Scientist: The target is a DUF6194 domain-containing protein from Micromonospora: MAFDTAPPPPTADDFAERIRALPDVAVVVADEASGAPEVAWGWRFFYVGPDRRLPFATLGESDMTGYDEESRLHRPGVFRLNLDLGRREFERVVGYPPARFADHRASIDFAVLDELLPNPLYGSAGWASVLNPGPRSLAEVERLIAYAHRRARHRRGSARDRSAP

The starting design is an 85-residue minibinder: MTRLEEVKQEALGLVWFAKEFGADPEAAEEAMEVVRNAPLSLAEIFREVLKFPDRIGGNPLGYEIMLDHVRRRFRELEEEERRRR

In silico complex, binder last:
Amino acid sequence: MAFDTAPPPPTADDFAERIRALPDVAVVVADEASGAPEVAWGWRFFYVGPDRRLPFATLGESDMTGYDEESRLHRPGVFRLNLDLGRREFERVVGYPPARFADHRASIDFAVLDELLPNPLYGSAGWASVLNPGPRSLAEVERLIAYAHRRARHRRGSARDRSAP
Amino acid sequence: MTRLEEVKQEALGLVWFAKEFGADPEAAEEAMEVVRNAPLSLAEIFREVLKFPDRIGGNPLGYEIMLDHVRRRFRELEEEERRRR
């Protein structure tokens, strides 16, 4: 058997390109033009449609000093993909519902790569996170990206149907 | 960056992030303006954010997460200021 020369893991930009290519996705990059404070510059927010009410995914490559530092994103090449999974899919992936996140929080190492975890800030709202998806998580992460996008599209579609004449 | 500047950046990031999660943009901009310009101590920065919950957190997700976080940070910064005296 020859050397296992698995392809390099996808980069932050690879994921951003994949997510942007999904139907009806709008992207906001945190920068001076978007009015973001400097600490947030470079973070990317992905929404279904032009209405920027709630992203279904976000992508960060740097710590936000003082409030989002537990993943230690200042390490070279490290990024965190964050996904809105909602209650049921969060529980399926994480092993407990979002309401129980606070009970488990102290035992979680939010800086571990290639592992699906509750989001450090928004786990109680059904958000999950993964740093640098690789051999352990990539297939599941790709499924979850599609899931979060479909969930966001369904909610938008249902709301428009209810308000149509 | 000074400790004061660090705490201001933290507060600004929290408010801006809540805006991107659907909080009222006008209220968020007003809160950020106060944080940028007021001559506040570490804890007072977060106390000012707490004075405008309806103005910053317009939807349930952004509002709840922001408010819980701000309350915790306010208590931590009060303790830090006490220890520095």

Where do they meet?

Colleague: The binder's first helix lays W16 against target P37 and F45, F17 against target W43, F45 and M64, and F21 against target P55, Y122 and W127. From its fourth helix, I65 reaches target Y122 and H69 reaches target Y67. All structures and binding effects here are computed, not measured.

Scientist: How's binding affected by the binder swaps Q9F and G13Y?

Colleague: Very negatively, in the prediction. In the first helix, Q9 rests on target V39, while G13 grazes target P37 and V39. Two added rings may crowd that spot, but the candidate has no reliable pose to confirm it.

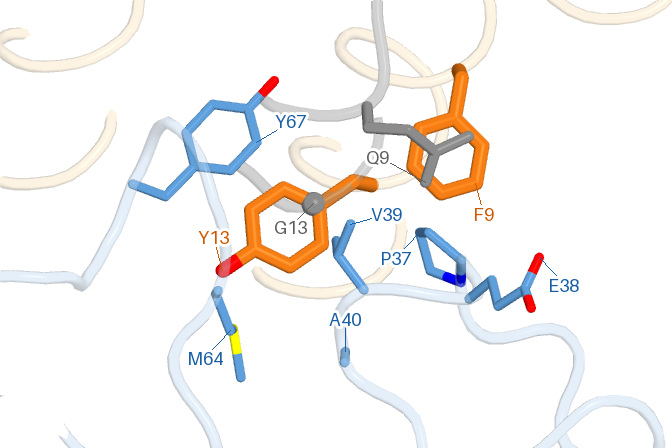
Binder swaps Q9F and G13Y near target P37 and V39, with old side chains gray, new ones orange and target residues blue. Throughout, dashed lines are the polar contacts of just the one model drawn; a bond that most other predictions lack is treated as absent in the text.

Scientist: Does the L12K, L14E and R36M candidate bind more tightly than the starting design?

Colleague: No, it's predicted to bind far less tightly. The first-helix leucines cover target P37 and Y67, and second-helix R36 skims target G35. Charged replacements probably suit those rings poorly, though no dependable pose emerges and the swaps' effects can't be separated.

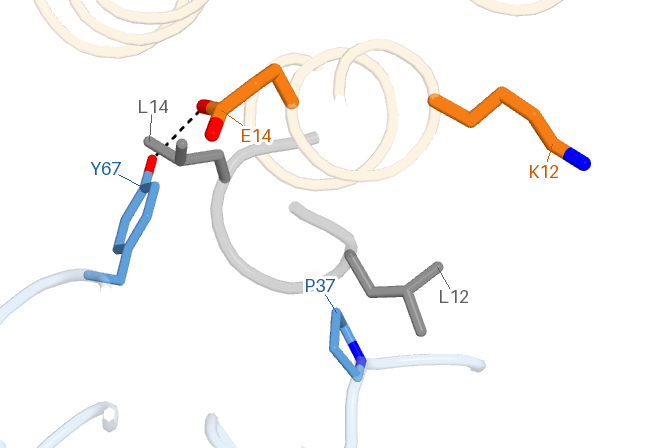
Binder swaps L12K and L14E beside target P37 and Y67.

Scientist: Is it a worse binder after R73A?

Colleague: Yes, predicted binding is much worse. R73, in the fourth helix, only brushes target G66, yet with alanine the binder can't be placed confidently. That faint contact doesn't explain the loss.

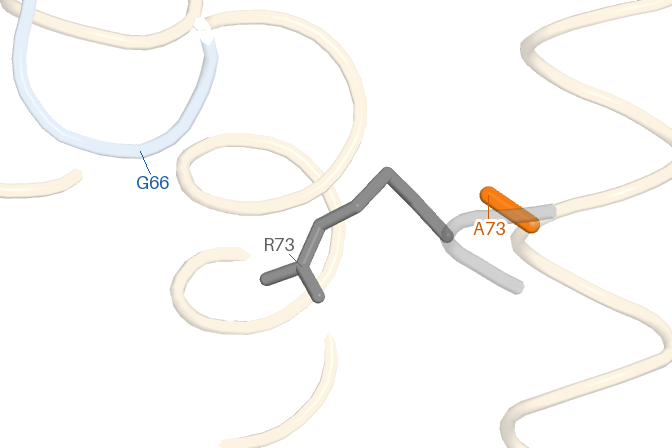
Binder swap R73A, overlaid on the earlier pose, near target G66.

Scientist: Is binding impaired by E20M?

Colleague: Not at all; it's predicted to be greatly enhanced, making this the best design so far. First-helix E20 lies on target F45 and hydrogen-bonds to target Y47 through both side chain and backbone. Methionine keeps the packing and the backbone bond. Removing a charge from this aromatic patch plausibly outweighs losing the side-chain bond.

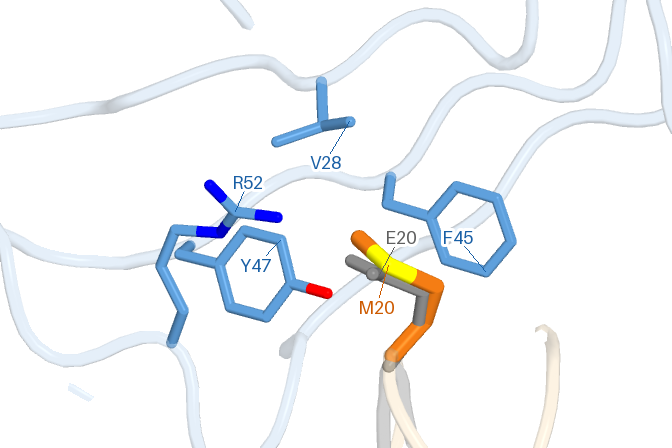
Binder swap E20M with target V28, F45 and Y47.

Scientist: With M20 in place, are I65L and H69D predicted to strengthen or weaken binding?

Colleague: To weaken it sharply. In the fourth helix, position 65 shifts from target Y122 to A125, while position 69 leaves target Y67 and hardly reaches target L121. Giving up both tyrosine contacts may be the cost, though neither swap is tested alone.

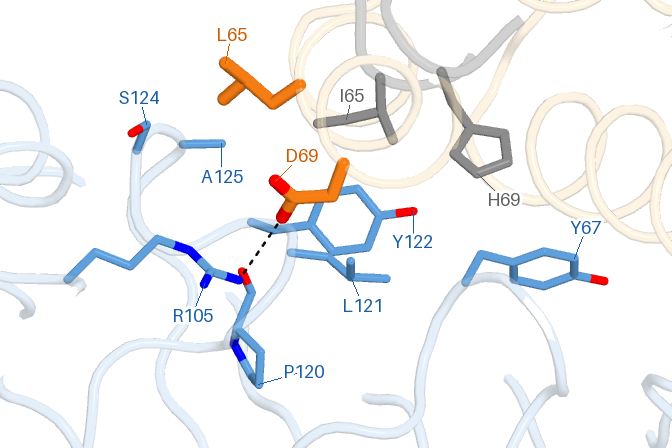
Binder swaps I65L and H69D with target Y67, L121, Y122 and A125.

Scientist: How's binding affected by N59Q with H69Y?

Colleague: Positively, by prediction, so both carry forward. Binder loop residue N59 grazes target R53 and L54, whereas glutamine makes no lasting contact. Y69 retains the contact with target Y67, and also leans on target G66 and hydrogen-bonds to its backbone. A larger ring with a hydroxyl could suit that loop, but N59Q may contribute too.

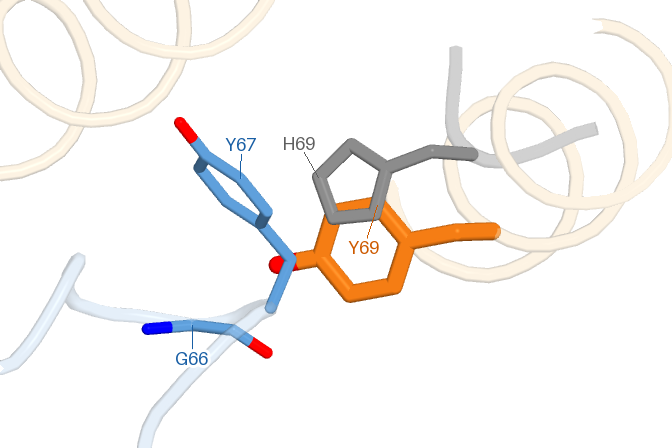
Binder swap H69Y beside target G66 and Y67.

Scientist: Does the F21H and I45P candidate bind more tightly than the best design so far?

Colleague: No, less tightly, as modelled. The smaller, more polar histidine keeps target F45, P55 and Y122 but loses target T58 and W127. Binder position 45 has no stable contact either way, though proline could disrupt the third helix. Either swap might be responsible.

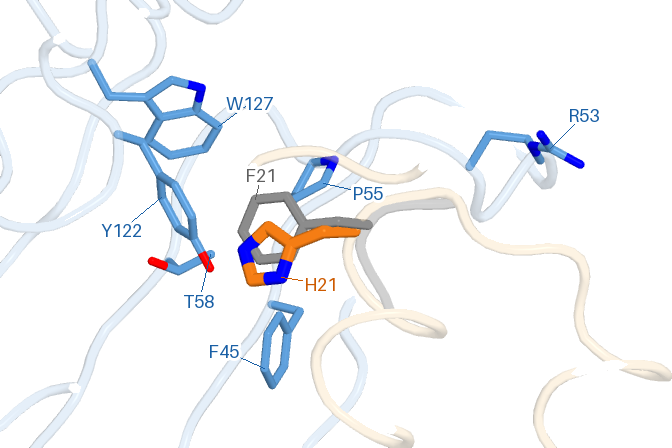
Binder swap F21H among target F45, P55, Y122 and W127.

Scientist: Is it a worse binder after W16N and M20Y?

Colleague: Yes, it's expected to bind far worse. Binder W16 spreads across target A30, G35, A36, P37, A40 and F45, and M20 lies against target V28, F45 and Y47. The candidate has no trustworthy pose. Asparagine probably can't cover that largely nonpolar surface, and tyrosine may be too bulky for methionine's place.

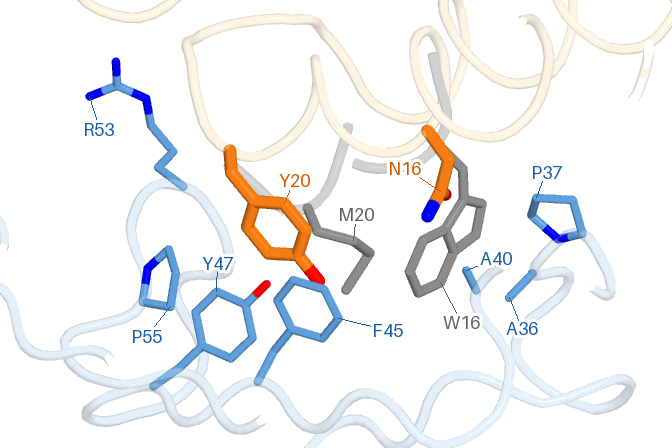
Binder swaps W16N and M20Y, overlaid on the earlier pose, near target P37, F45 and Y47.

Scientist: Is binding impaired by F21L?

Colleague: No, computed binding is enhanced, and the swap stays. Leucine holds on to target P55 and Y122 while giving up target F45, T58 and W127. Elsewhere, binder G22 gains a backbone hydrogen bond to target R53, and I65 meets target Y67 and L121. Binder L61 leaves target L54, and Y69 loses its hydrogen bond. A smaller nonpolar side chain may let its neighbours settle better.

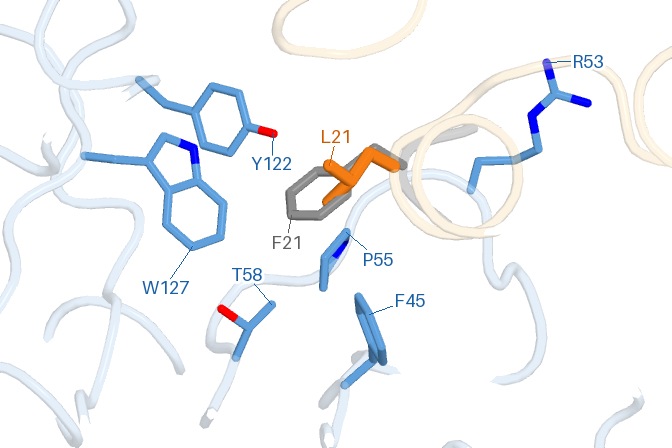
Binder swap F21L among target F45, P55, Y122 and W127.

Scientist: Is M20I predicted to strengthen or weaken binding?

Colleague: To weaken it greatly. Isoleucine keeps target V28 and F45 and the backbone bond to target Y47, even adding packing there, so local contacts don't explain it. Further along the helix, Q9 loses hydrogen bonds to the backbone of target E38 and V39, and L12 leaves target P37. Despite new contacts from binder W16 and P25, the branched side chain may seat the helix less well than flexible methionine.

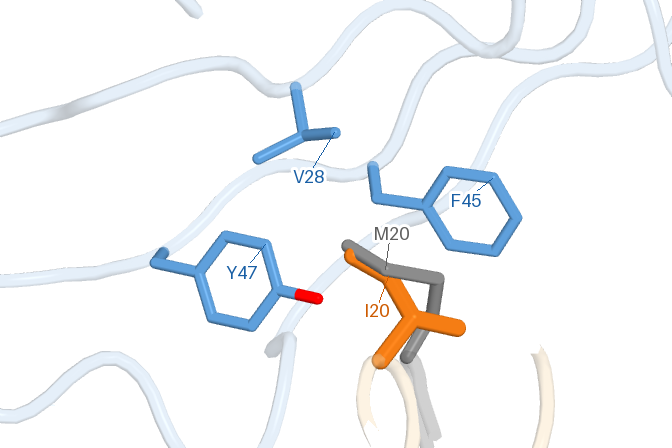
Binder swap M20I with target V28, F45 and Y47.

Scientist: How's binding affected by L61I?

Colleague: Very negatively, as computed. From its binder loop, leucine reaches target Y122 and W127; isoleucine meets target A125 instead. Binder Q9 also loses its hydrogen bonds, although Y69 regains its own. The two side chains are equal in size, so shape seems to matter here.

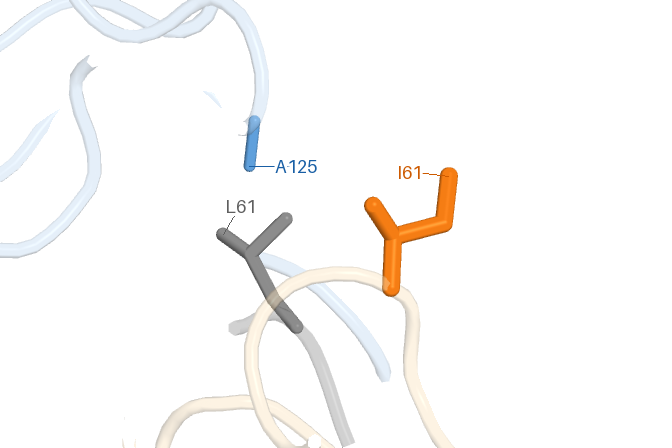
Binder swap L61I near target A125, with the old binder overlaid on the new pose.

Scientist: Does a candidate with L14V, L21I and L61N bind more tightly than the best design so far?

Colleague: No, far less tightly, according to the prediction. The shorter V14 keeps target Y67 but loses target M64. I21 still touches target P55 and Y122, while polar N61 lets go of target Y122 and W127. Lost nonpolar packing is a likely cause, but no single swap can be blamed.

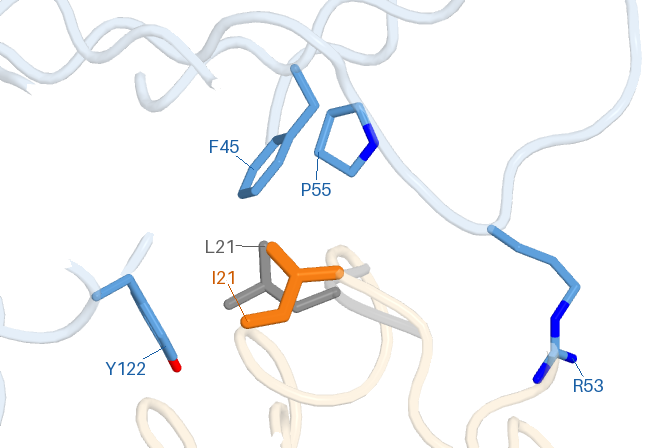
Binder swap L21I near target P55 and Y122.

Scientist: Is it a worse binder after W16Y and V34I?

Colleague: No, it's modelled to bind better, and both are kept. Tyrosine preserves tryptophan's contacts except target G35, whose backbone now accepts a hydrogen bond from binder R36. Binder M66 gains a backbone bond to target Y67, while G22 loses its own to target R53. Second-helix position 34 has no lasting contact before or after. A smaller aromatic ring seems sufficient, though the gain belongs to the pair.

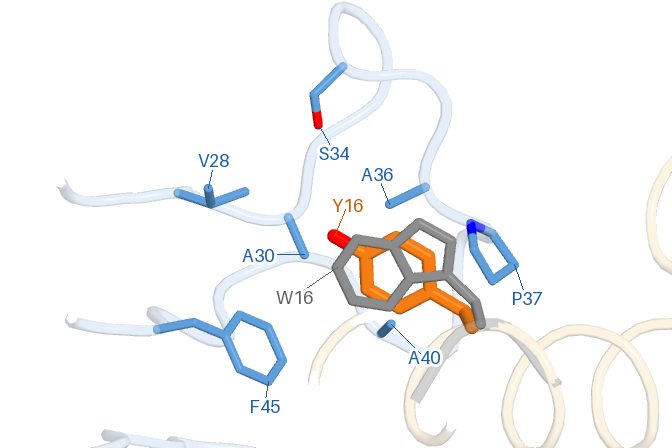
Binder swap W16Y with target A30, P37, A40 and F45.

Scientist: Is binding impaired by P53L, I56V and E64D?

Colleague: No, it's predicted to improve, so these carry forward. Binder positions 53 and 56, in the third helix, and 64, in the fourth, make no persistent target contact in either form. Binder M66 trades its hydrogen bond to target Y67 for packing. The contacts don't account for the gain; replacing a helical proline might steady the fold.

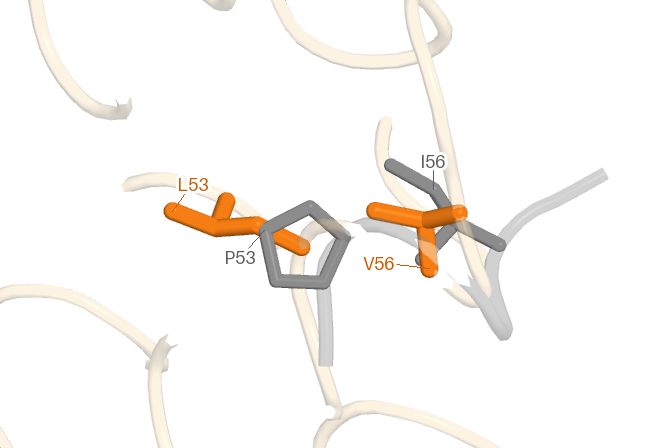
Binder swaps P53L and I56V, with no target residue close enough to draw.

Scientist: Are L21Y and G22F predicted to strengthen or weaken binding?

Colleague: To weaken it. Tyrosine adds packing against target F45, T58 and W127 and a hydrogen bond to T58. In the adjoining binder loop, G22 bonds backbone to backbone with target R53 in this comparison, whereas F22 only brushes it. The loop may need glycine's flexibility, or position 21 may again prefer leucine to a ring.

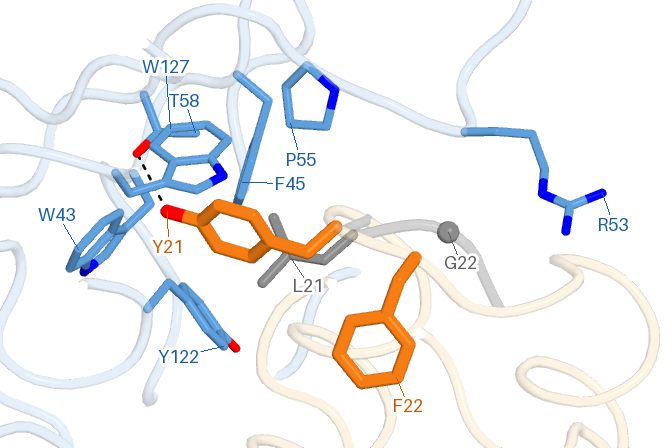
Binder swaps L21Y and G22F with target R53, P55, T58 and Y122.

Scientist: Which design is best overall?

Colleague: The one carrying W16Y, E20M, F21L, V34I, P53L, I56V, N59Q, E64D and H69Y. Its interface is confidently modelled, and its predicted binding is far better than at the start: MTRLEEVKQEALGLVYFAKMLGADPEAAEEAMEIVRNAPLSLAEIFREVLKFLDRVGGQPLGYDIMLDYVRRRFRELEEEERRRR

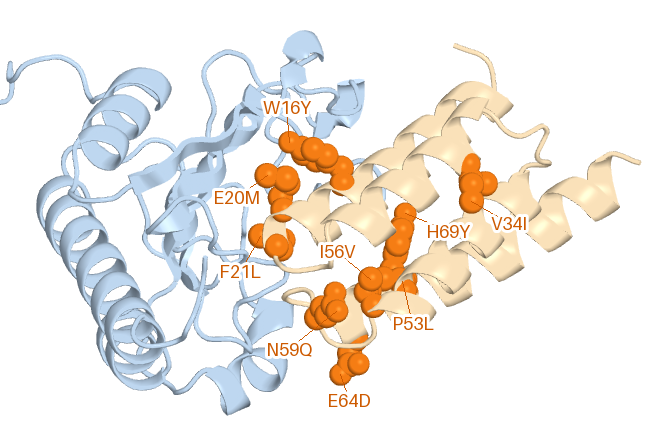
The final complex, with the target pale blue, the binder pale orange and side chains changed from the start as orange spheres.

Scientist: So what does this target want from a binder?

Colleague: The predictions favor a largely nonpolar first-helix face around target F45: aromatic rings at binder positions 16 and 17, flexible methionine at 20, and leucine at 21 against target P55 and Y122. Binder L12 and L14 extend that face, and L61 covers target Y122 and W127. Binder I65, M66 and Y69 gather around target Y67, while Q9, G22 and R36 supply hydrogen bonds to the target's backbone.

Single swaps argue against glutamate or isoleucine at 20, phenylalanine at 21, isoleucine at 61 and alanine at 73. Combined swaps argue, less certainly, against rings at 9, 13 and 22, charges at 12, 14 and 69, and asparagine at 16 or 61. Overall, the predictions favor side chains whose shape fits the site, even over ones that touch more of it.